Designing a minibinder against a Paenibacillus DUF4367 protein

The target is a DUF4367 domain-containing protein from Paenibacillus: MIFNVLLAIAISVGGLTDGEKTVNIQKLISASDFKLLLPGEKITRDWKFEVKWPYPLRYDQSISNVRLHYFDRNGNFMIGIEQHKASGYTYKKEMTKIDLRNRTSQTRIVTEHFQQEERGEVIHIGKAKGYFEAWGSREPMPGGILHWIQGDTYVEMDSGELTKEQMVEMARSMK

The starting minibinder is: NIEKLGLELIQPPEYAEIFKPLIFGKSDRGLTRLEKAKSVKKRVDKQLKKAKKKGDEKLIEELEFFKEILEEKIKKYEEEQ

Modelled complex:
Amino acid sequence: MIFNVLLAIAISVGGLTDGEKTVNIQKLISASDFKLLLPGEKITRDWKFEVKWPYPLRYDQSISNVRLHYFDRNGNFMIGIEQHKASGYTYKKEMTKIDLRNRTSQTRIVTEHFQQEERGEVIHIGKAKGYFEAWGSREPMPGGILHWIQGDTYVEMDSGELTKEQMVEMARSMK
Amino acid sequence: NIEKLGLELIQPPEYAEIFKPLIFGKSDRGLTRLEKAKSVKKRVDKQLKKAKKKGDEKLIEELEFFKEILEEKIKKYEEEQ
């Protein structure tokens, strides 16, 4: 099944699973080294989701960063939700420096230390101070990037389909 | 694991405003290294089309090199899967 298309007619319930990896939520929660938060079931009731990372998904190793992708019934991407611990989180990044004039490139691996960016509109998610930034495109586009820290969990949402208000509602539903 | 791809360019100053949007896209959030490289390449291809229409040979050469590097990365990342 192509990622952008959910064809329910071509996929019978009795003859096929969704063709995507089956996610065991309890195992995902148990393997995560932070408190994994999930949006309220009512808000996502008609949607499907996948674990975008880690990839491949393995429950026998500690998971330090989880990204969930949510899709509507037609396979349209609705929202991405990325999470990791707020304190002491680091990640590895492949940095490639390209000198266009001299036609050279160099690649190095760097360790980045997470810091929450305090830029954008302040929106409270419960007791947490959240930050929202609309997309800077010339064409009107709903949504943007919303992030906050809930307990010791950093959460970041991105959507080009939901409104800011819908994103905030979803953020406030996460537990 | 190596989770993200970052790109830094050294370009002639007159082209900075052309190249900056190519490496920083709003659609790049949540992308694997492979997906990021493909996304950047797609933007580079659009700029190549514009540069060829204008006949800006110097810009074309620089965009083609950038594309070559991205294609090498895509091939590498696809082999890692």

All structures and outcomes here are computed predictions, not measurements.

We begin with two binder swaps, L9->F in the strand and Y77->R in helix 3. L9 rests on target I98, and Y77 hydrogen-bonds to target E94. When you put both into the binder, predicted affinity falls sharply. No reliable bound arrangement emerges, so there are no contacts to tell us why.

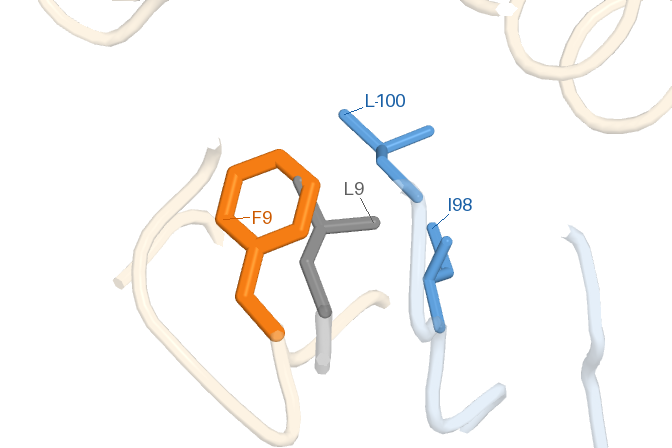
L9->F beside target I98 and L100, with the old side chain gray, the new one orange and target residues blue. The close-ups each come from a single predicted structure, whose polar contacts are dashed; the text goes by what most predictions agree on, which may be fewer bonds.

Round two tries R29->N, at a loop arginine that lies against target I145 and D158 and pairs with E156. Honestly, the mutant looks like a wash in the prediction. The asparagine keeps only D158, while binder K76 finds target E94. The E156 salt bridge seems dispensable, or else compensated.

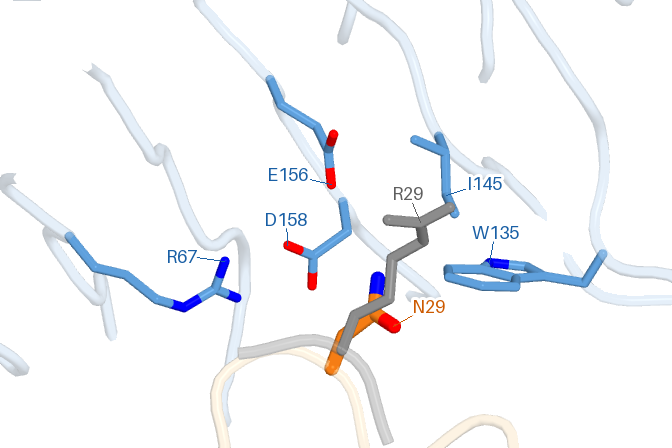
R29->N near target I145, E156 and D158.

Next is L7->F, at a strand leucine that only grazes target M95, T96 and I98. The prediction is that it may render the binder more potent than the template, our best design so far. The ring settles on target T96 and I98, and binder L9 gains target L100. The larger side chain probably fills space that leucine leaves open. This becomes the template.

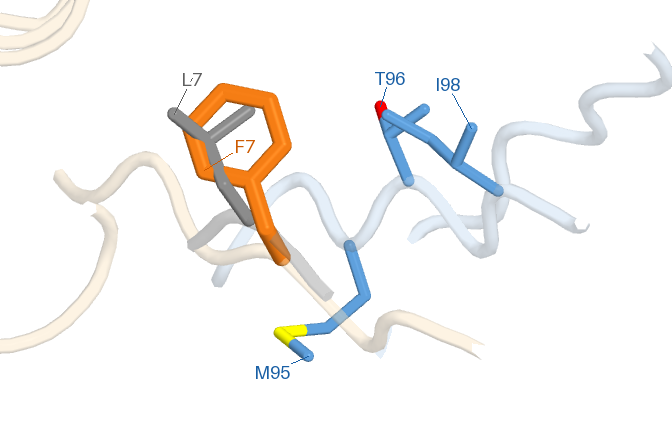
L7->F with target M95, T96 and I98.

E8->Y replaces a strand glutamate that touches target M95 and K97, pairs with R108 and makes backbone hydrogen bonds to T96 and I98. Following the swap, the complex shows essentially unchanged predicted binding. Tyrosine gives up M95 and R108 but keeps K97 and the backbone bonds, which may be what counts here.

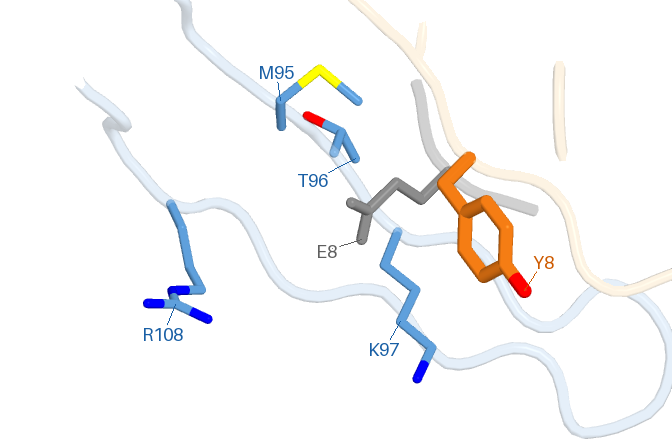
E8->Y near target M95, K97 and R108.

K26->P replaces a loop lysine that pairs with target E133 and lies on W135 and I145. When you put proline there, predicted affinity falls. Only the W135 contact survives, presumably because proline lacks lysine's reach and charge.

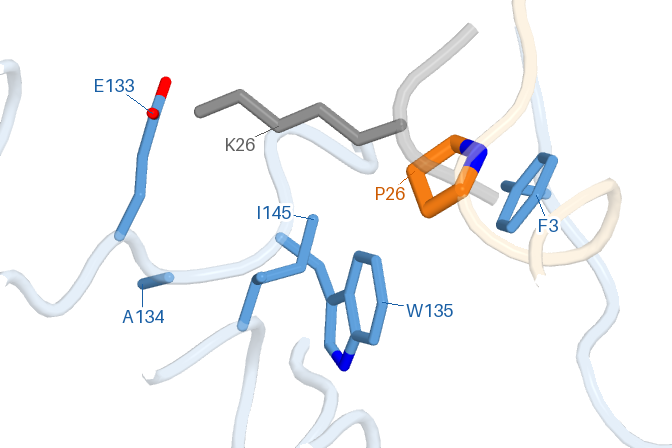
K26->P near target E133, W135 and I145.

Round six combines F19->S in helix 1 with G30->N in the following loop. F19 touches target L100, and the G30 backbone hydrogen-bonds to target K52. The modelled mutant looks like a big step backward. Serine has no stable partner, asparagine merely brushes the target around W53 and R67, and the binder shifts. Lost hydrophobic cover or a crowded loop could each be responsible.

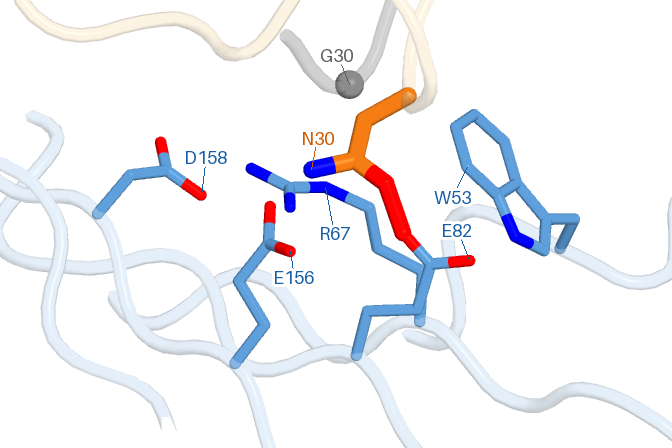
G30->N among target W53, R67, E82, E156 and D158.

R33->W removes a helix 2 salt bridge to target E94. This may render the binder far less potent than the template, by the prediction. Tryptophan finds no lasting contact, the binder moves, and its bridges to target E156 and K52 also break. The arginine likely helps hold the binder in position.

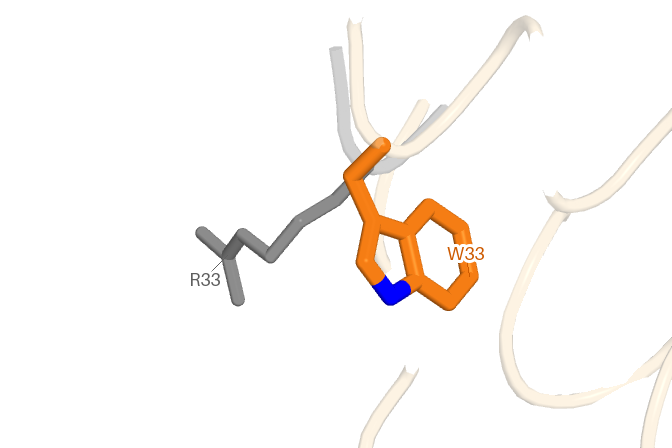
R33->W, with the old binder laid onto the new pose and no target residue near enough to draw.

In helix 3 come E62->N and F65->M. E62 touches target L100 and pairs with R101, while F65 covers target I98, L100, R103 and T104. Following these swaps, computed binding is about the same. Their R101 and I98 contacts go, but both still reach L100, and methionine keeps R103 and T104, which apparently suffices.

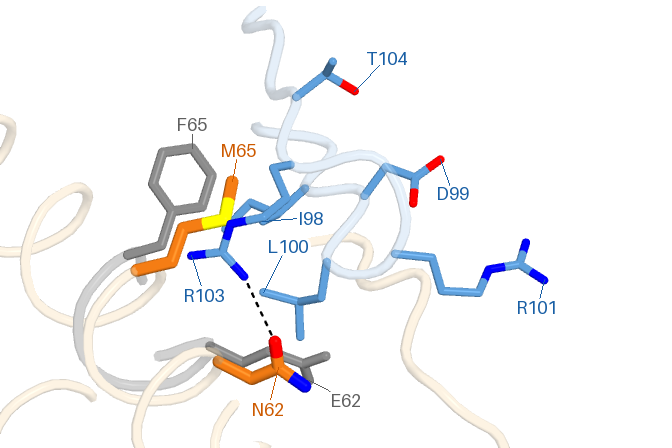
F65->M and E62->N near target I98, L100, R101, R103 and T104.

Round nine pairs K4->E with K26->P. K4, in the strand, lies on target Y91 and K93 and bonds to the E94 backbone; K26 still meets target E133, W135 and I145. When you put both in, predicted affinity falls. Glutamate keeps K4's partners and forms a salt bridge with K93, while proline again retains only W135. K26->P alone does similar harm, so it could explain the loss.

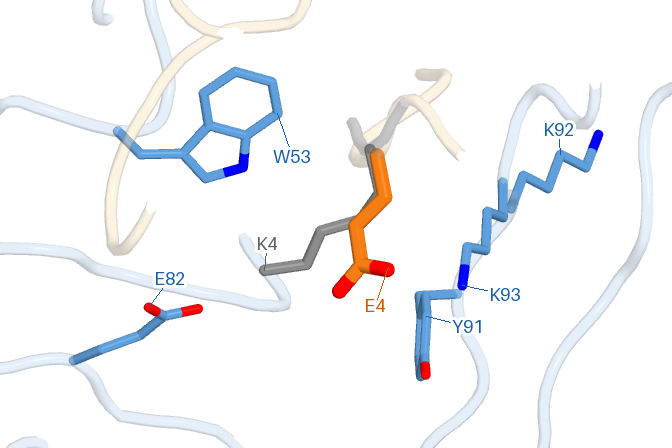
K4->E near target E82, Y91, K92 and K93.

Now take E3->L, in the N-terminal loop, with F65->Y. E3 makes a backbone bond to target K92, and F65 sits on target I98, L100, R103 and T104. Honestly, this mutant looks like an improvement in predicted binding. Leucine spreads over target K92, K93, E94 and I109. Tyrosine leaves I98 but adds hydrogen bonds to the R103 and T104 backbone. Extra nonpolar contact and the new hydroxyl could both help, and we cannot separate them. Both enter the template.

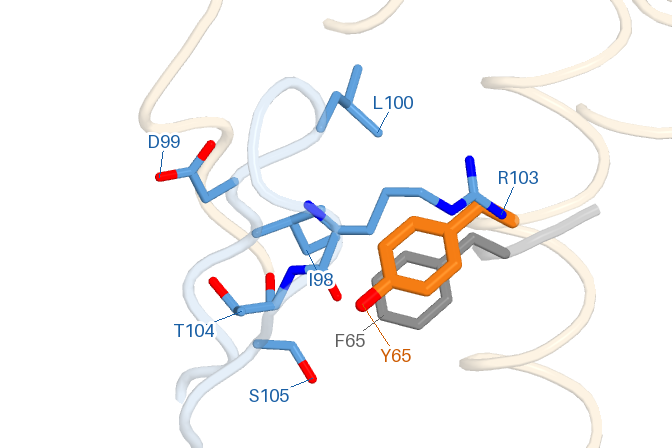
F65->Y beside target L100, R103 and T104.

N1->G and K4->E follow. In this template, the terminal N1 hydrogen-bonds to target S64, and K4 forms a salt bridge with target E82. The pair is predicted to render the binder much less potent. Glycine scarcely reaches S64, and glutamate keeps the backbone pairing but loses E82. Charge reversal may matter more than in round nine, whose template lacks that bridge, though N1->G could contribute.

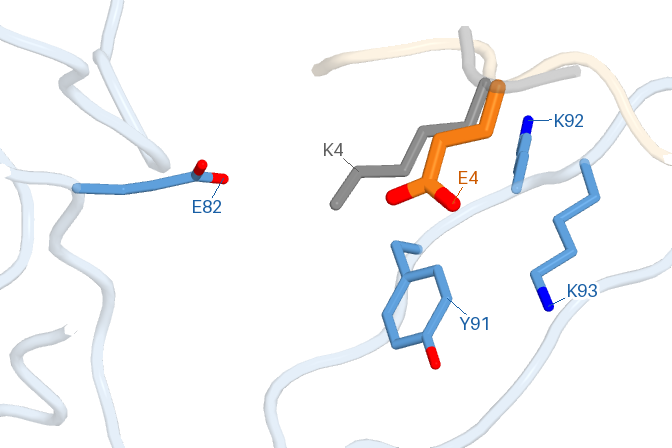
K4->E with target E82, Y91 and K93.

Round twelve couples K4->E with S27->G, changing the same E82 partner and a loop serine that skims target W135. Following these swaps, the complex shows badly impaired predicted binding. Glycine skims W135 too, while the E82 bridge disappears, as do hydrogen bonds to target S64 and A134. Suspicion falls on K4->E, but glycine might also loosen the loop.

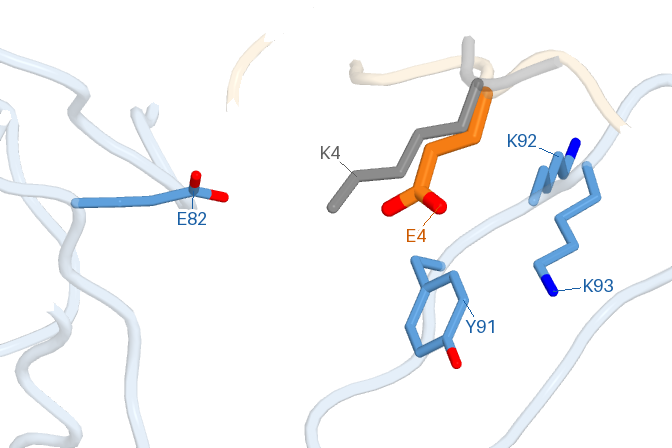
K4->E alongside target E82, Y91, K92 and K93.

K4->R comes with Q11->W. K4 pairs with target E82, while Q11, just past the strand, hydrogen-bonds to target D99, touches R101 and bonds to the L100 backbone. When you make both swaps, expected affinity drops. Arginine preserves lysine's contacts, whereas tryptophan only grazes L100, making Q11->W the likelier cause.

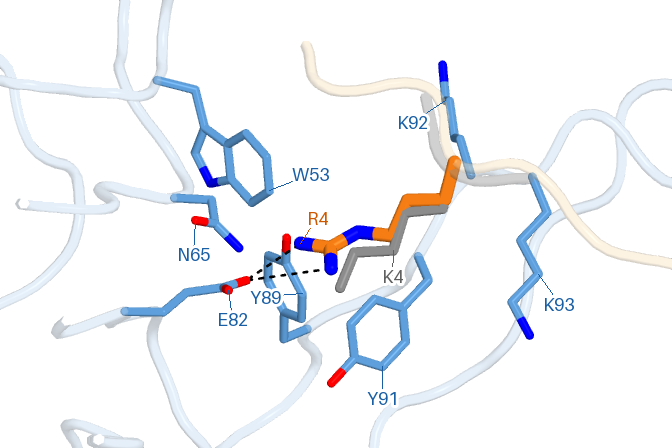
K4->R near target E82, Y91 and K92.

Then come G30->Q and K42->W. The G30 backbone bonds to target K52, and K42, in helix 2, has no regular target partner. In the prediction, this looks like a long step backward. Glutamine reaches target R67, D158 and E156, but the K52 bond and binder K4's bridge to target E82 are lost. Tryptophan stays off the interface. As in round six, a side chain at position 30 may disturb the fit, though neither round isolates it.

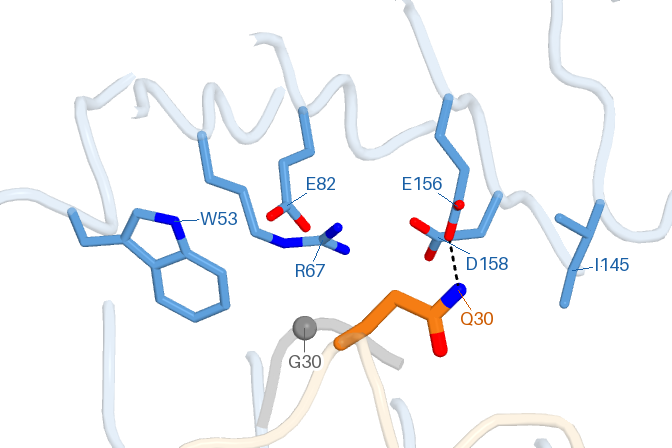
G30->Q among target R67, E82, E156 and D158.

L3->Q and Q11->L alter both flanks of the strand, where L3 covers target K92 through E94 and I109, and Q11 engages target D99 through R101. These swaps may render the binder far less potent, as modelled. Glutamine at position 3 makes only a backbone bond to K92, and leucine at 11 touches only L100. Each site probably loses the chemistry that suits it, nonpolar at one and hydrogen-bonding at the other.

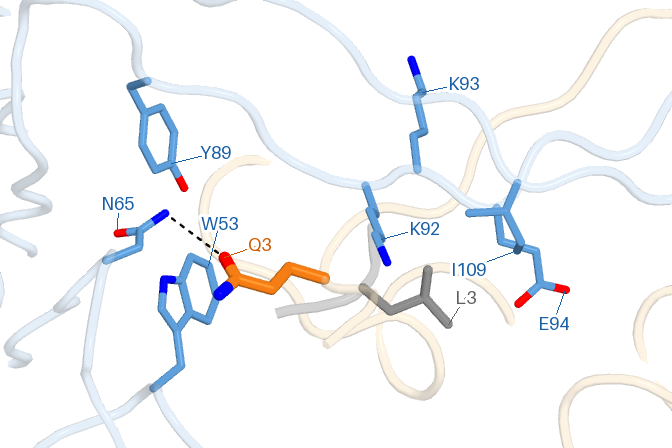
L3->Q near target K92, K93, E94 and I109.

I2->K and P12->N change loop residues resting on target W53 and L100, respectively. Following the swaps, the complex shows impaired computed binding. Lysine stays on W53, but asparagine leaves L100, and the binder loses its K4 bridge to target E82 and its Q11 bond to target D99. Proline may help shape its loop, although either swap could be responsible.

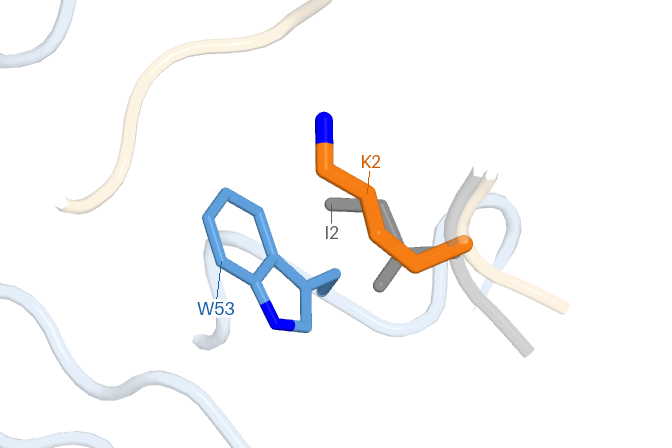
I2->K beside target W53.

L3->M replaces the leucine lying across target K92, K93, E94 and I109. When you put methionine there, predicted affinity holds. It covers the same residues, suggesting that either nonpolar chain serves. The template keeps leucine.

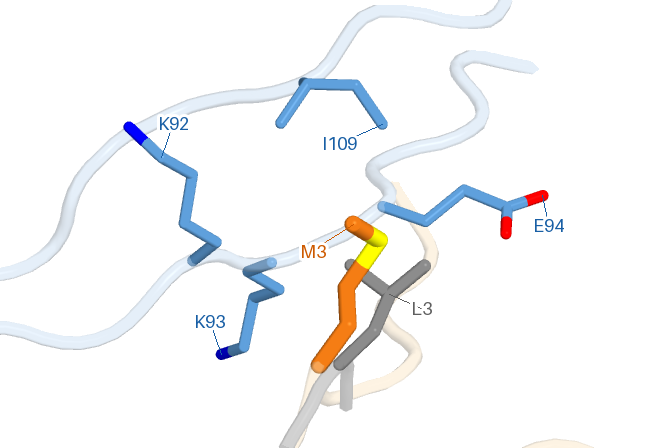
L3->M with target K92, K93, E94 and I109.

The best design overall carries E3->L, L7->F and F65->Y, has a confidently modelled interface, and is predicted to bind far better than the start: NILKLGFELIQPPEYAEIFKPLIFGKSDRGLTRLEKAKSVKKRVDKQLKKAKKKGDEKLIEELEYFKEILEEKIKKYEEEQ

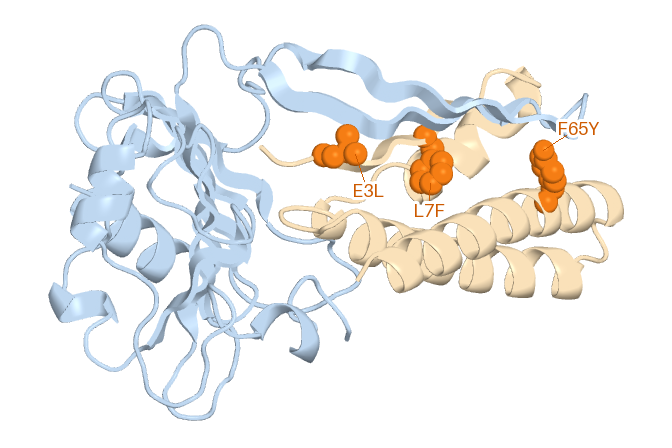
The final complex, with the target pale blue, the binder pale orange and side chains that differ from the start as orange spheres.

For this target, the predictions favor a binder strand that pairs backbone to backbone along target K92 through L100, with nonpolar side chains gathered around target I98 and L100. Phenylalanine at binder position 7, over target T96, is the one gain traced to a single swap. Leucine at binder position 3 and tyrosine at 65 are favored together, and methionine does about as well at 3.

Around that core, the predictions favor keeping binder R33 against target E94 and binder K26 over target W135 and I145. Paired swaps suggest, less firmly, that the binder needs a positive side chain at 4 for target E82, glutamine at 11 for target D99, proline at 12 and glycine at 30. Binder positions 8, 29 and 62 tolerate the swaps tried. The predictions argue against proline at 26 and tryptophan at 33, and probably against an acid at 4, a hydrophobic residue at 11 or added bulk at 30.